# Minibinder mutants against a Micromonospora serine protease

The target was a serine protease from Micromonospora, or possibly one domain of it.

Target sequence: MRDGFADRTNDEFLQEVLSKVNELRARHGSSLLTLDPELVEYSKSRASFMAEKDNLTHEGLRSGTGENGSWAGASTGATAGSGIAAVDSWYSEISNYDFATGKAIDSTKAIGHFTALVWKNTTKLGVGRVAGQGTKWWETYIVANFSPPGNMGGQYVMNVVPAS

Starting binder: EILELTETGGVRRATFPIRDEDGKVVSAAIIEVSRDENGKDVVAAKVTYNFYYDVDIDPSELQERAEAFAQ

Predicted structure:
């Protein structure tokens, strides 16, 4: 149980994340997402929950919503971490994704952050950021939620198309 | 276990895996050590998380690992 993690989800952050996500989606032939105000508030609540618990967790995730998370911390600072950096980290898993099979190239490594970002049937985005001084470090939690959810078994090939 | 060690431009960097109970890599944590303008060490870490890979990640444990790496 921790407190002191303030909401850092401002309009600039929302537009930067949305613009970056939609740039990547366009490369993969997926429709542009729109920010859903209710899903944004949900993502803020998820980021705050994880920060208060000192834990990155899907505990309590409501059904029908996909979720990517990111934690970053530094021994000094007072500036909330970058939304673009979080998106770039999630997207980087593309190098391990086999588009023909819809599976990881190396089955011992993750692909799910990337596939959630570009999932063709997802239409709505929420994203939230909280940041503050933790016990030792300045910390940032970023949570993105996707509706309808991606990463549905048997649907990867049709929903995740190679970049053009 | 450390997957990658680099040092570029005064930044020391280590990458290590985050594994589930079956040993599968579900994320990677990146640790960086640099110096601020006053010569103080800055230790940073980051990690990602996705609902499909149902593994909780403890940031306090990452902080401890990062501080040990900085030594």
């Amino acid at each position: 149980m921790r407190d002191g993690f303030a909401d850092r989800t401002n309009d600039e952050f929302l537009q930067e994340v949305l613009s970056k996500v939609n740039e990547l989606r366009a490369r993969h032939g997926s429709s542009l997402l729109t920010l859903d105000p209710e899903l944004v508030e949900y993502s803020k609540s998820r980021a705050s929950f994880m920060a208060e618990k000192d834990n990155l967790t899907h505990e309590g995730l409501r059904s029908g919503t996909g979720e990517n998370g990111s934690w970053a911390g530094a021994s000094t600072g007072a500036t909330a971490g970058s939304g673009i950096a979080a998106v770039d980290s999630w997207y980087s898993e593309i190098s391990n994704y086999d588009f023909a099979t819809g599976k990881a190239i190396d089955s011992t490594k993750a692909i799910g952050h990337f596939t959630a970002l570009v999932w063709k049937n997802t239409t709505k985005l929420g994203v939230g950021r909280v940041a503050g001084q933790g016990t030792k470090w300045w910390e940032t939690y970023i949570v993105a939620n996707f509706s309808p959810p991606g990463n549905m078994g048997g649907q990867y090939v049709m929903n995740v198309v190679p970049a053009s | 276990e450390i997957l990658e060690l680099t040092e570029t431009g005064g930044v020391r960097r280590a990458t290590f895996p985050i594994r589930d109970e079956d040993g599968k890599v579900v994320s990677a944590a990146i640790i960086e050590v640099s110096r601020d303008e006053n010569g103080k060490d800055v230790v940073a870490a980051k990690v990602t998380y996705n609902f499909y890979y149902d593994v909780d990640i403890d940031p306090s444990e990452l902080q401890e690992r990062a501080e040990a790496f900085a030594q």

All structures and binding effects described here were computed, not measured.

## 1. Position 63

The edit was Q to R at position 63, and computed binding went down sharply. In the binder's helix, Q63 had rested against target W71 and W137 and hydrogen-bonded to target E139. The mutant could not be placed reliably on the target, leaving no new contacts to explain the drop.

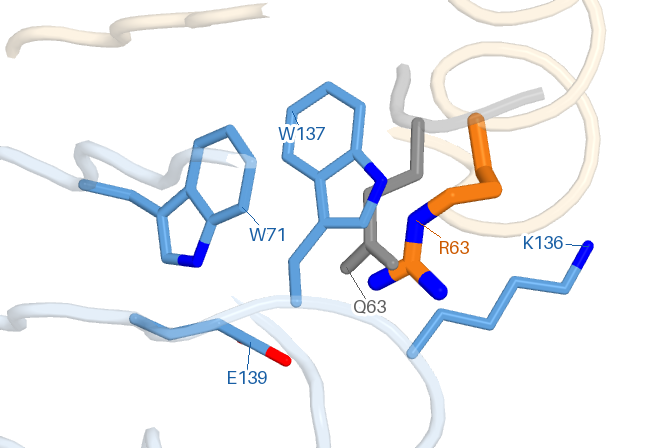
Q to R at position 63, overlaid on the earlier pose, with the old side chain in gray, the new one in orange and target W71, K136, W137 and E139 in blue. In every panel, a dashed line is a polar contact in that particular model; only those that persist from model to model count as bonds in the text.

## 2. Position 43

With V to I at position 43, predicted affinity was essentially unchanged, and the starting design remained the running best. On the binder's fourth strand, isoleucine kept valine's backbone hydrogen bonds to target S75 and its contact with target W137. The extra carbon apparently added little.

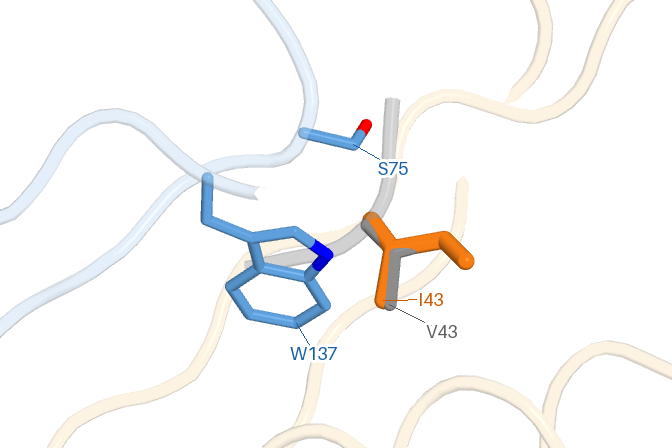
V to I at position 43, beside target S75 and W137.

## 3. Position 52

Changing Y to D at position 52 was predicted to boost binding. Tyrosine in this binder loop had simply leaned on target N151. Aspartate kept that contact and added a hydrogen bond, while binder F51 also reached N151. A carboxylate is a good acceptor for an asparagine amide, which may explain the gain. This mutant became the running best.

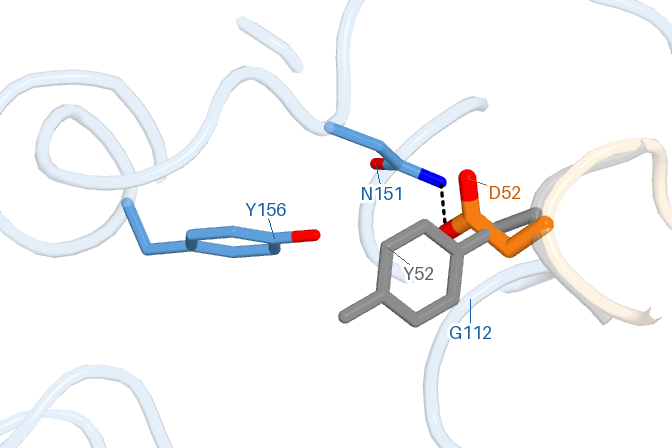
Y to D at position 52, with target G112, N151 and Y156.

## 4. Position 49

The edit Y to M at position 49 left computed binding about level and was not kept. Methionine preserved the strand's backbone hydrogen bonds and still lay against target M50, L56, T57 and H58. Tyrosine's hydrogen bond to the H58 backbone was lost, though binder N50 and F51 gained bonds to that residue. A flexible hydrophobic side chain seemed able to stand in for the ring.

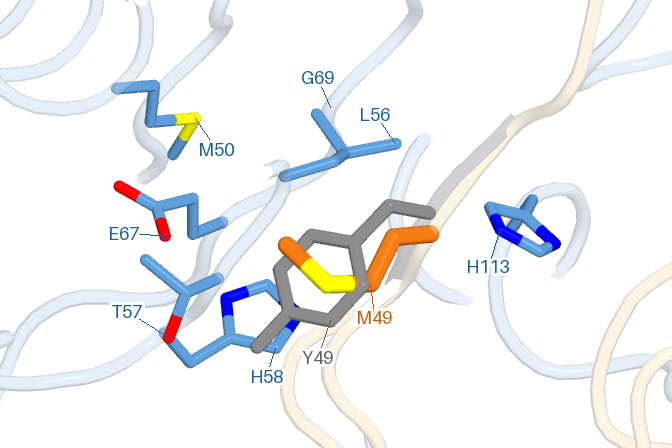
Y to M at position 49, among target M50, L56, T57 and H58.

## 5. Positions 45 and 53

This mutant combined A to L at position 45 with Y to V at position 53, and the modelled interaction got much weaker. On the strand, leucine kept alanine's contacts with target W71, G73 and W137. In the loop, valine gained a backbone hydrogen bond to target H58 but lost tyrosine's hold on target A110, I111 and G112. Binder V25 also lost its backbone bonds to that target loop. These losses were a plausible cause, although neither edit was tested alone.

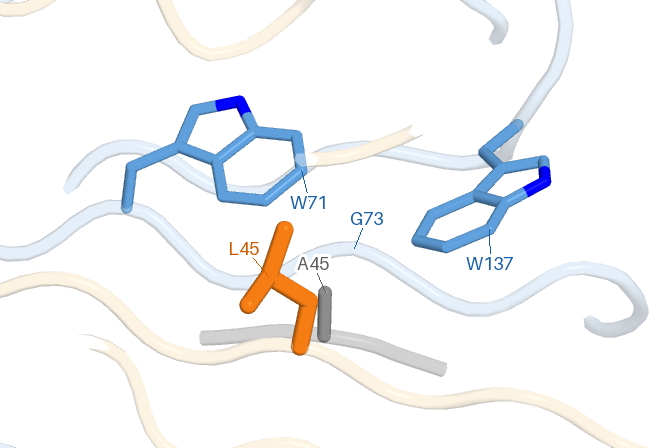
A to L at position 45, near target W71, G73 and W137.

## 6. Positions 48 and 50

Predicted affinity was far lower after T to L at position 48 and N to K at position 50. Binder T48 had touched target W90 and hydrogen-bonded to target H113, while binder N50 had bonded to target E67, N68, G112 and H113. No dependable bound structure emerged. Neither new side chain can accept a hydrogen bond, so either might have disrupted this polar end of the strand.

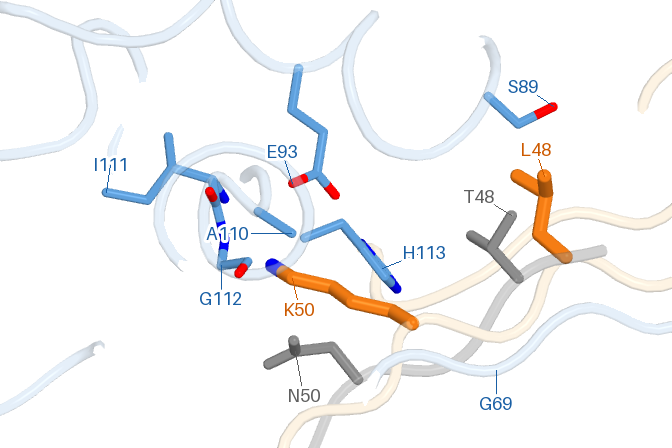
T to L at position 48 and N to K at position 50, overlaid on the earlier pose near target S89, E93, G112 and H113.

## 7. Positions 51 and 62

Together, F to Y at position 51 and L to P at position 62 were predicted to diminish binding greatly. Binder F51 had contacted target L61, G66, E67 and N151, and binder L62 had lain against target W71. The mutant's placement was uncertain. Proline lacks the backbone hydrogen that a helix relies on, making it the likelier culprit, but the tyrosine in the loop could not be ruled out.

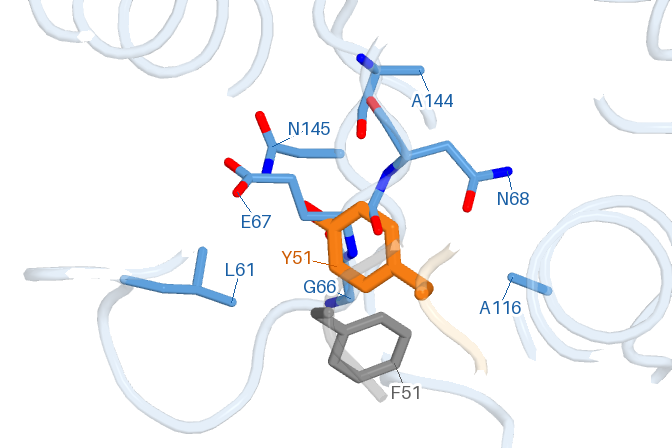
F to Y at position 51, superimposed on the earlier pose beside target L61, G66, E67 and N68.

## 8. Positions 53 and 63

The edits were Y to M at position 53 and Q to Y at position 63, and computed binding went down. Like valine before it, methionine gave up the contacts with target A110, I111 and G112 and made a backbone bond to target H58. In the helix, tyrosine still reached target E139 and W137 but traded W71 for K136. Losing binder Y53 again looked costly, though a second edit again clouded the comparison.

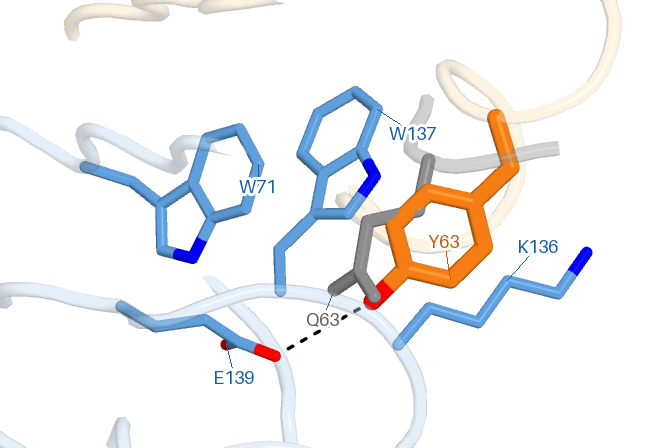
Q to Y at position 63, with target W71, K136, W137 and E139.

## 9. Position 50

On its own, N to S at position 50 made the modelled interaction far weaker. Asparagine's amide had linked target N68 with the backbone of target E67 and G112, and the mutant had no well-defined binding position. Serine, though polar, was probably too short to span those partners.

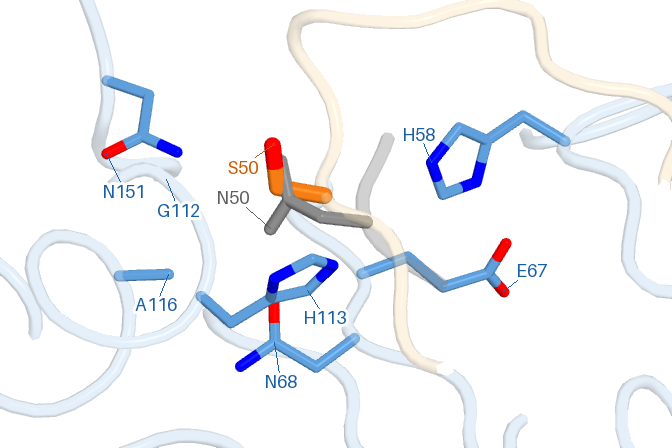
N to S at position 50, among target E67, N68, G112 and H113.

## 10. Position 56

Predicted affinity held steady with D to T at position 56, so the running best was retained. Threonine stayed against target N55 and T57 without aspartate's hydrogen bonds to them. Those bonds seemed to contribute little, perhaps because water could replace them at this loop position.

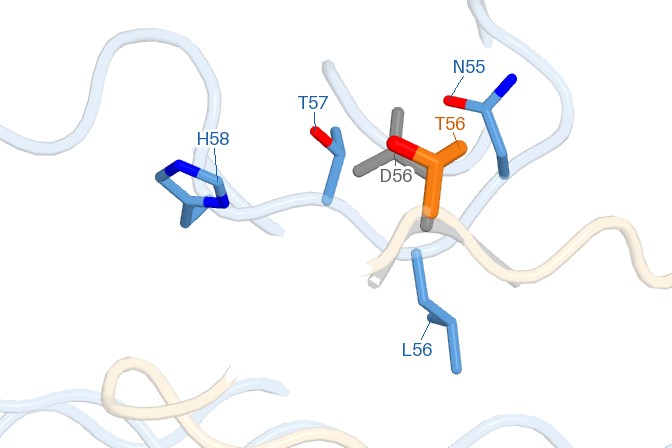
D to T at position 56, alongside target N55, L56, T57 and H58.

## 11. Positions 50 and 57

When N to D at position 50 was paired with I to V at position 57, computed binding went down steeply. The complex could not be modelled with confidence. Aspartate matches asparagine in size but adds a charge and cannot donate hydrogen bonds to backbone carbonyls, which probably suited target E67 and G112 poorly. Shortening binder I57 may also have loosened its contact with target L56.

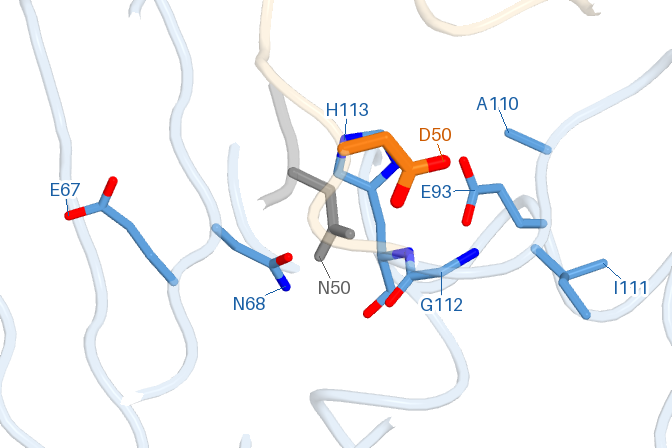
N to D at position 50, laid over the earlier pose near target E67, N68, G112 and H113.

## 12. Position 54

The single edit D to H at position 54 gave a much lower predicted affinity. In the binder's loop, D54 had hydrogen-bonded to target H58, and the mutant yielded no trustworthy bound arrangement. The small carboxylate may have both engaged that histidine and shaped the loop in a way the bulkier ring could not.

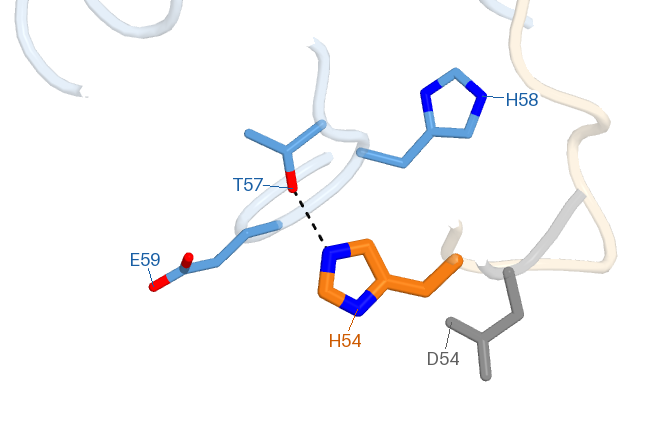
D to H at position 54, next to target T57, H58 and E59.

## 13. Positions 54 and 57

Combining D to H at position 54 with I to N at position 57 was predicted to diminish binding severely. Binder I57 had met target L56 through both backbone pairing and close contact, and polar asparagine would probably suit that leucine less well. The mutant's contacts were unresolved, however, and the histidine alone had been enough for a large drop.

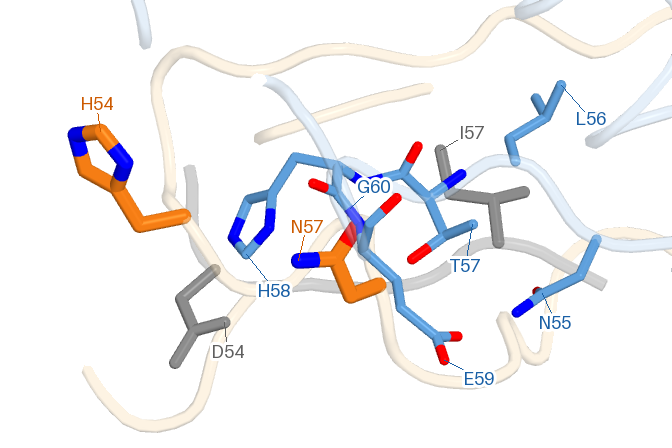
I to N at position 57 and D to H at position 54, overlaid on the earlier pose with target N55, L56, T57 and H58.

## 14. Positions 43 and 48

This mutant carried V to L at position 43 and T to N at position 48, and the modelled interaction got stronger. Leucine kept the strand's backbone bonds and fitted more closely against target S75. Asparagine exchanged threonine's hydrogen bond to target H113 for bonds to target S89 and W90, plausibly through its longer reach. Either edit could have produced the gain, which came despite binder V25 losing its backbone bonds to target T108 and A110. Both entered the running best.

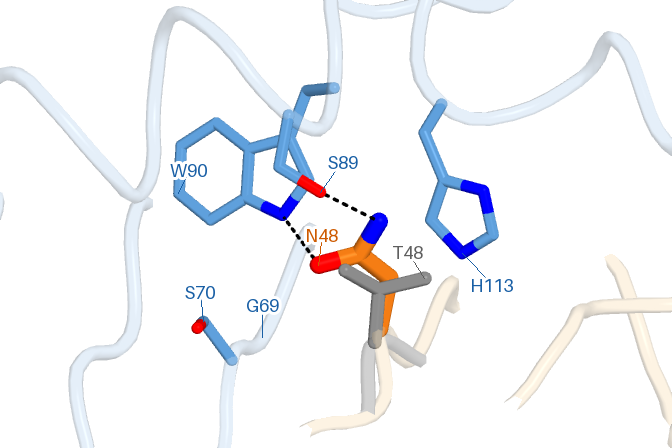
T to N at position 48, with target S70, S89, W90 and H113.

## 15. Positions 51 and 63

With F to A at position 51 and Q to R at position 63, computed binding went up, and this mutant became the running best. Alanine shed the ring's contacts but kept the backbone bond to target E67. Arginine stayed against target W71 and W137 and formed salt bridges with target D54 and E139, despite the nearby positive charge of target R2.

The salt bridges may have helped, yet the same arginine had sharply lowered predicted affinity in mutant 1. Its effect apparently depended on the alanine, the edits kept since then, or both. The contacts did not reveal why.

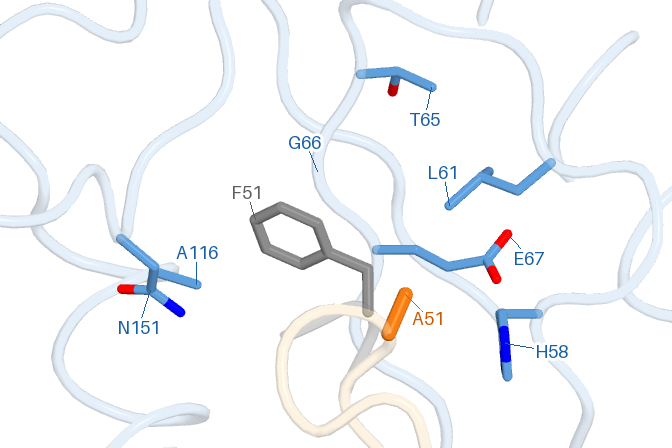
F to A at position 51, near target H58, G66, E67 and N151.

## 16. Positions 48 and 49

After N to S at position 48 and Y to R at position 49, predicted affinity was far lower, and neither edit was kept. Serine still hydrogen-bonded to target W90 but no longer reached target S89. Arginine preserved the strand pairing but lost contact with target M50 and E67. Since methionine had been tolerated here, a charge beside hydrophobic target M50 and L56 was a possible cause, as was the shorter side chain at position 48.

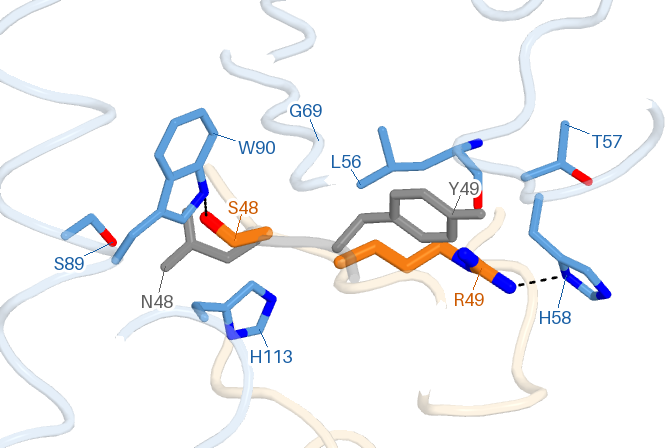
Y to R at position 49 and N to S at position 48, with target L56, H58, S89, W90 and H113.

## The overall best design

Mutant 15 was the best overall, with a confidently modelled interface and far higher predicted affinity than the start. It carried V to L at position 43, T to N at position 48, F to A at position 51, Y to D at position 52 and Q to R at position 63.

Final binder: EILELTETGGVRRATFPIRDEDGKVVSAAIIEVSRDENGKDVLAAKVNYNADYDVDIDPSELRERAEAFAQ

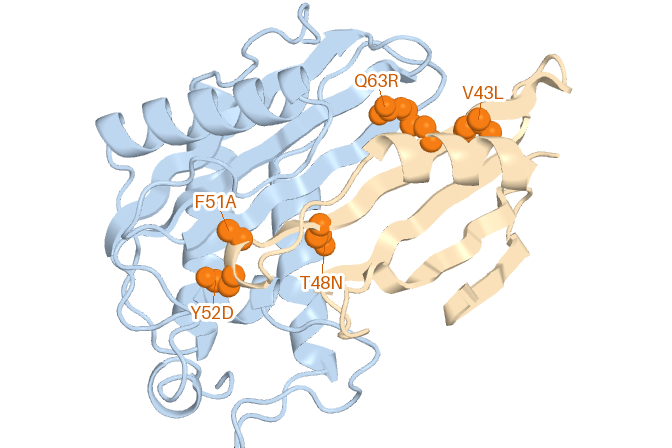
The whole final complex, with the target in pale blue, the binder in pale orange and side chains that differ from the start as orange spheres.

## What the predictions favored

The predictions favored a binder whose positions 43 to 51 paired backbone to backbone with the target strand from E67 to S75. Along this stretch they preferred asparagine at position 50 and a large, uncharged tyrosine or methionine at 49. Leucine at 43 and asparagine at 48 were favored as a pair, while position 51 did not need a ring when arginine occupied 63.

In the binder's loop, the preferred residues were aspartate at 52 for target N151, tyrosine at 53 for target A110 to G112, and aspartate at 54 for target H58. Position 56 tolerated threonine. The best design covered target W71 and W137 with its strand and helix, using A45, V47, P59, L62 and A66. Arginine at 63 suited the neighboring acidic target residues, but only alongside other edits.

The clearest edits to avoid were serine at 50 and histidine at 54. Evidence from paired edits also argued, less directly, against a charge at 49 or 50, loss of the tyrosine at 53 and proline at 62 within the helix.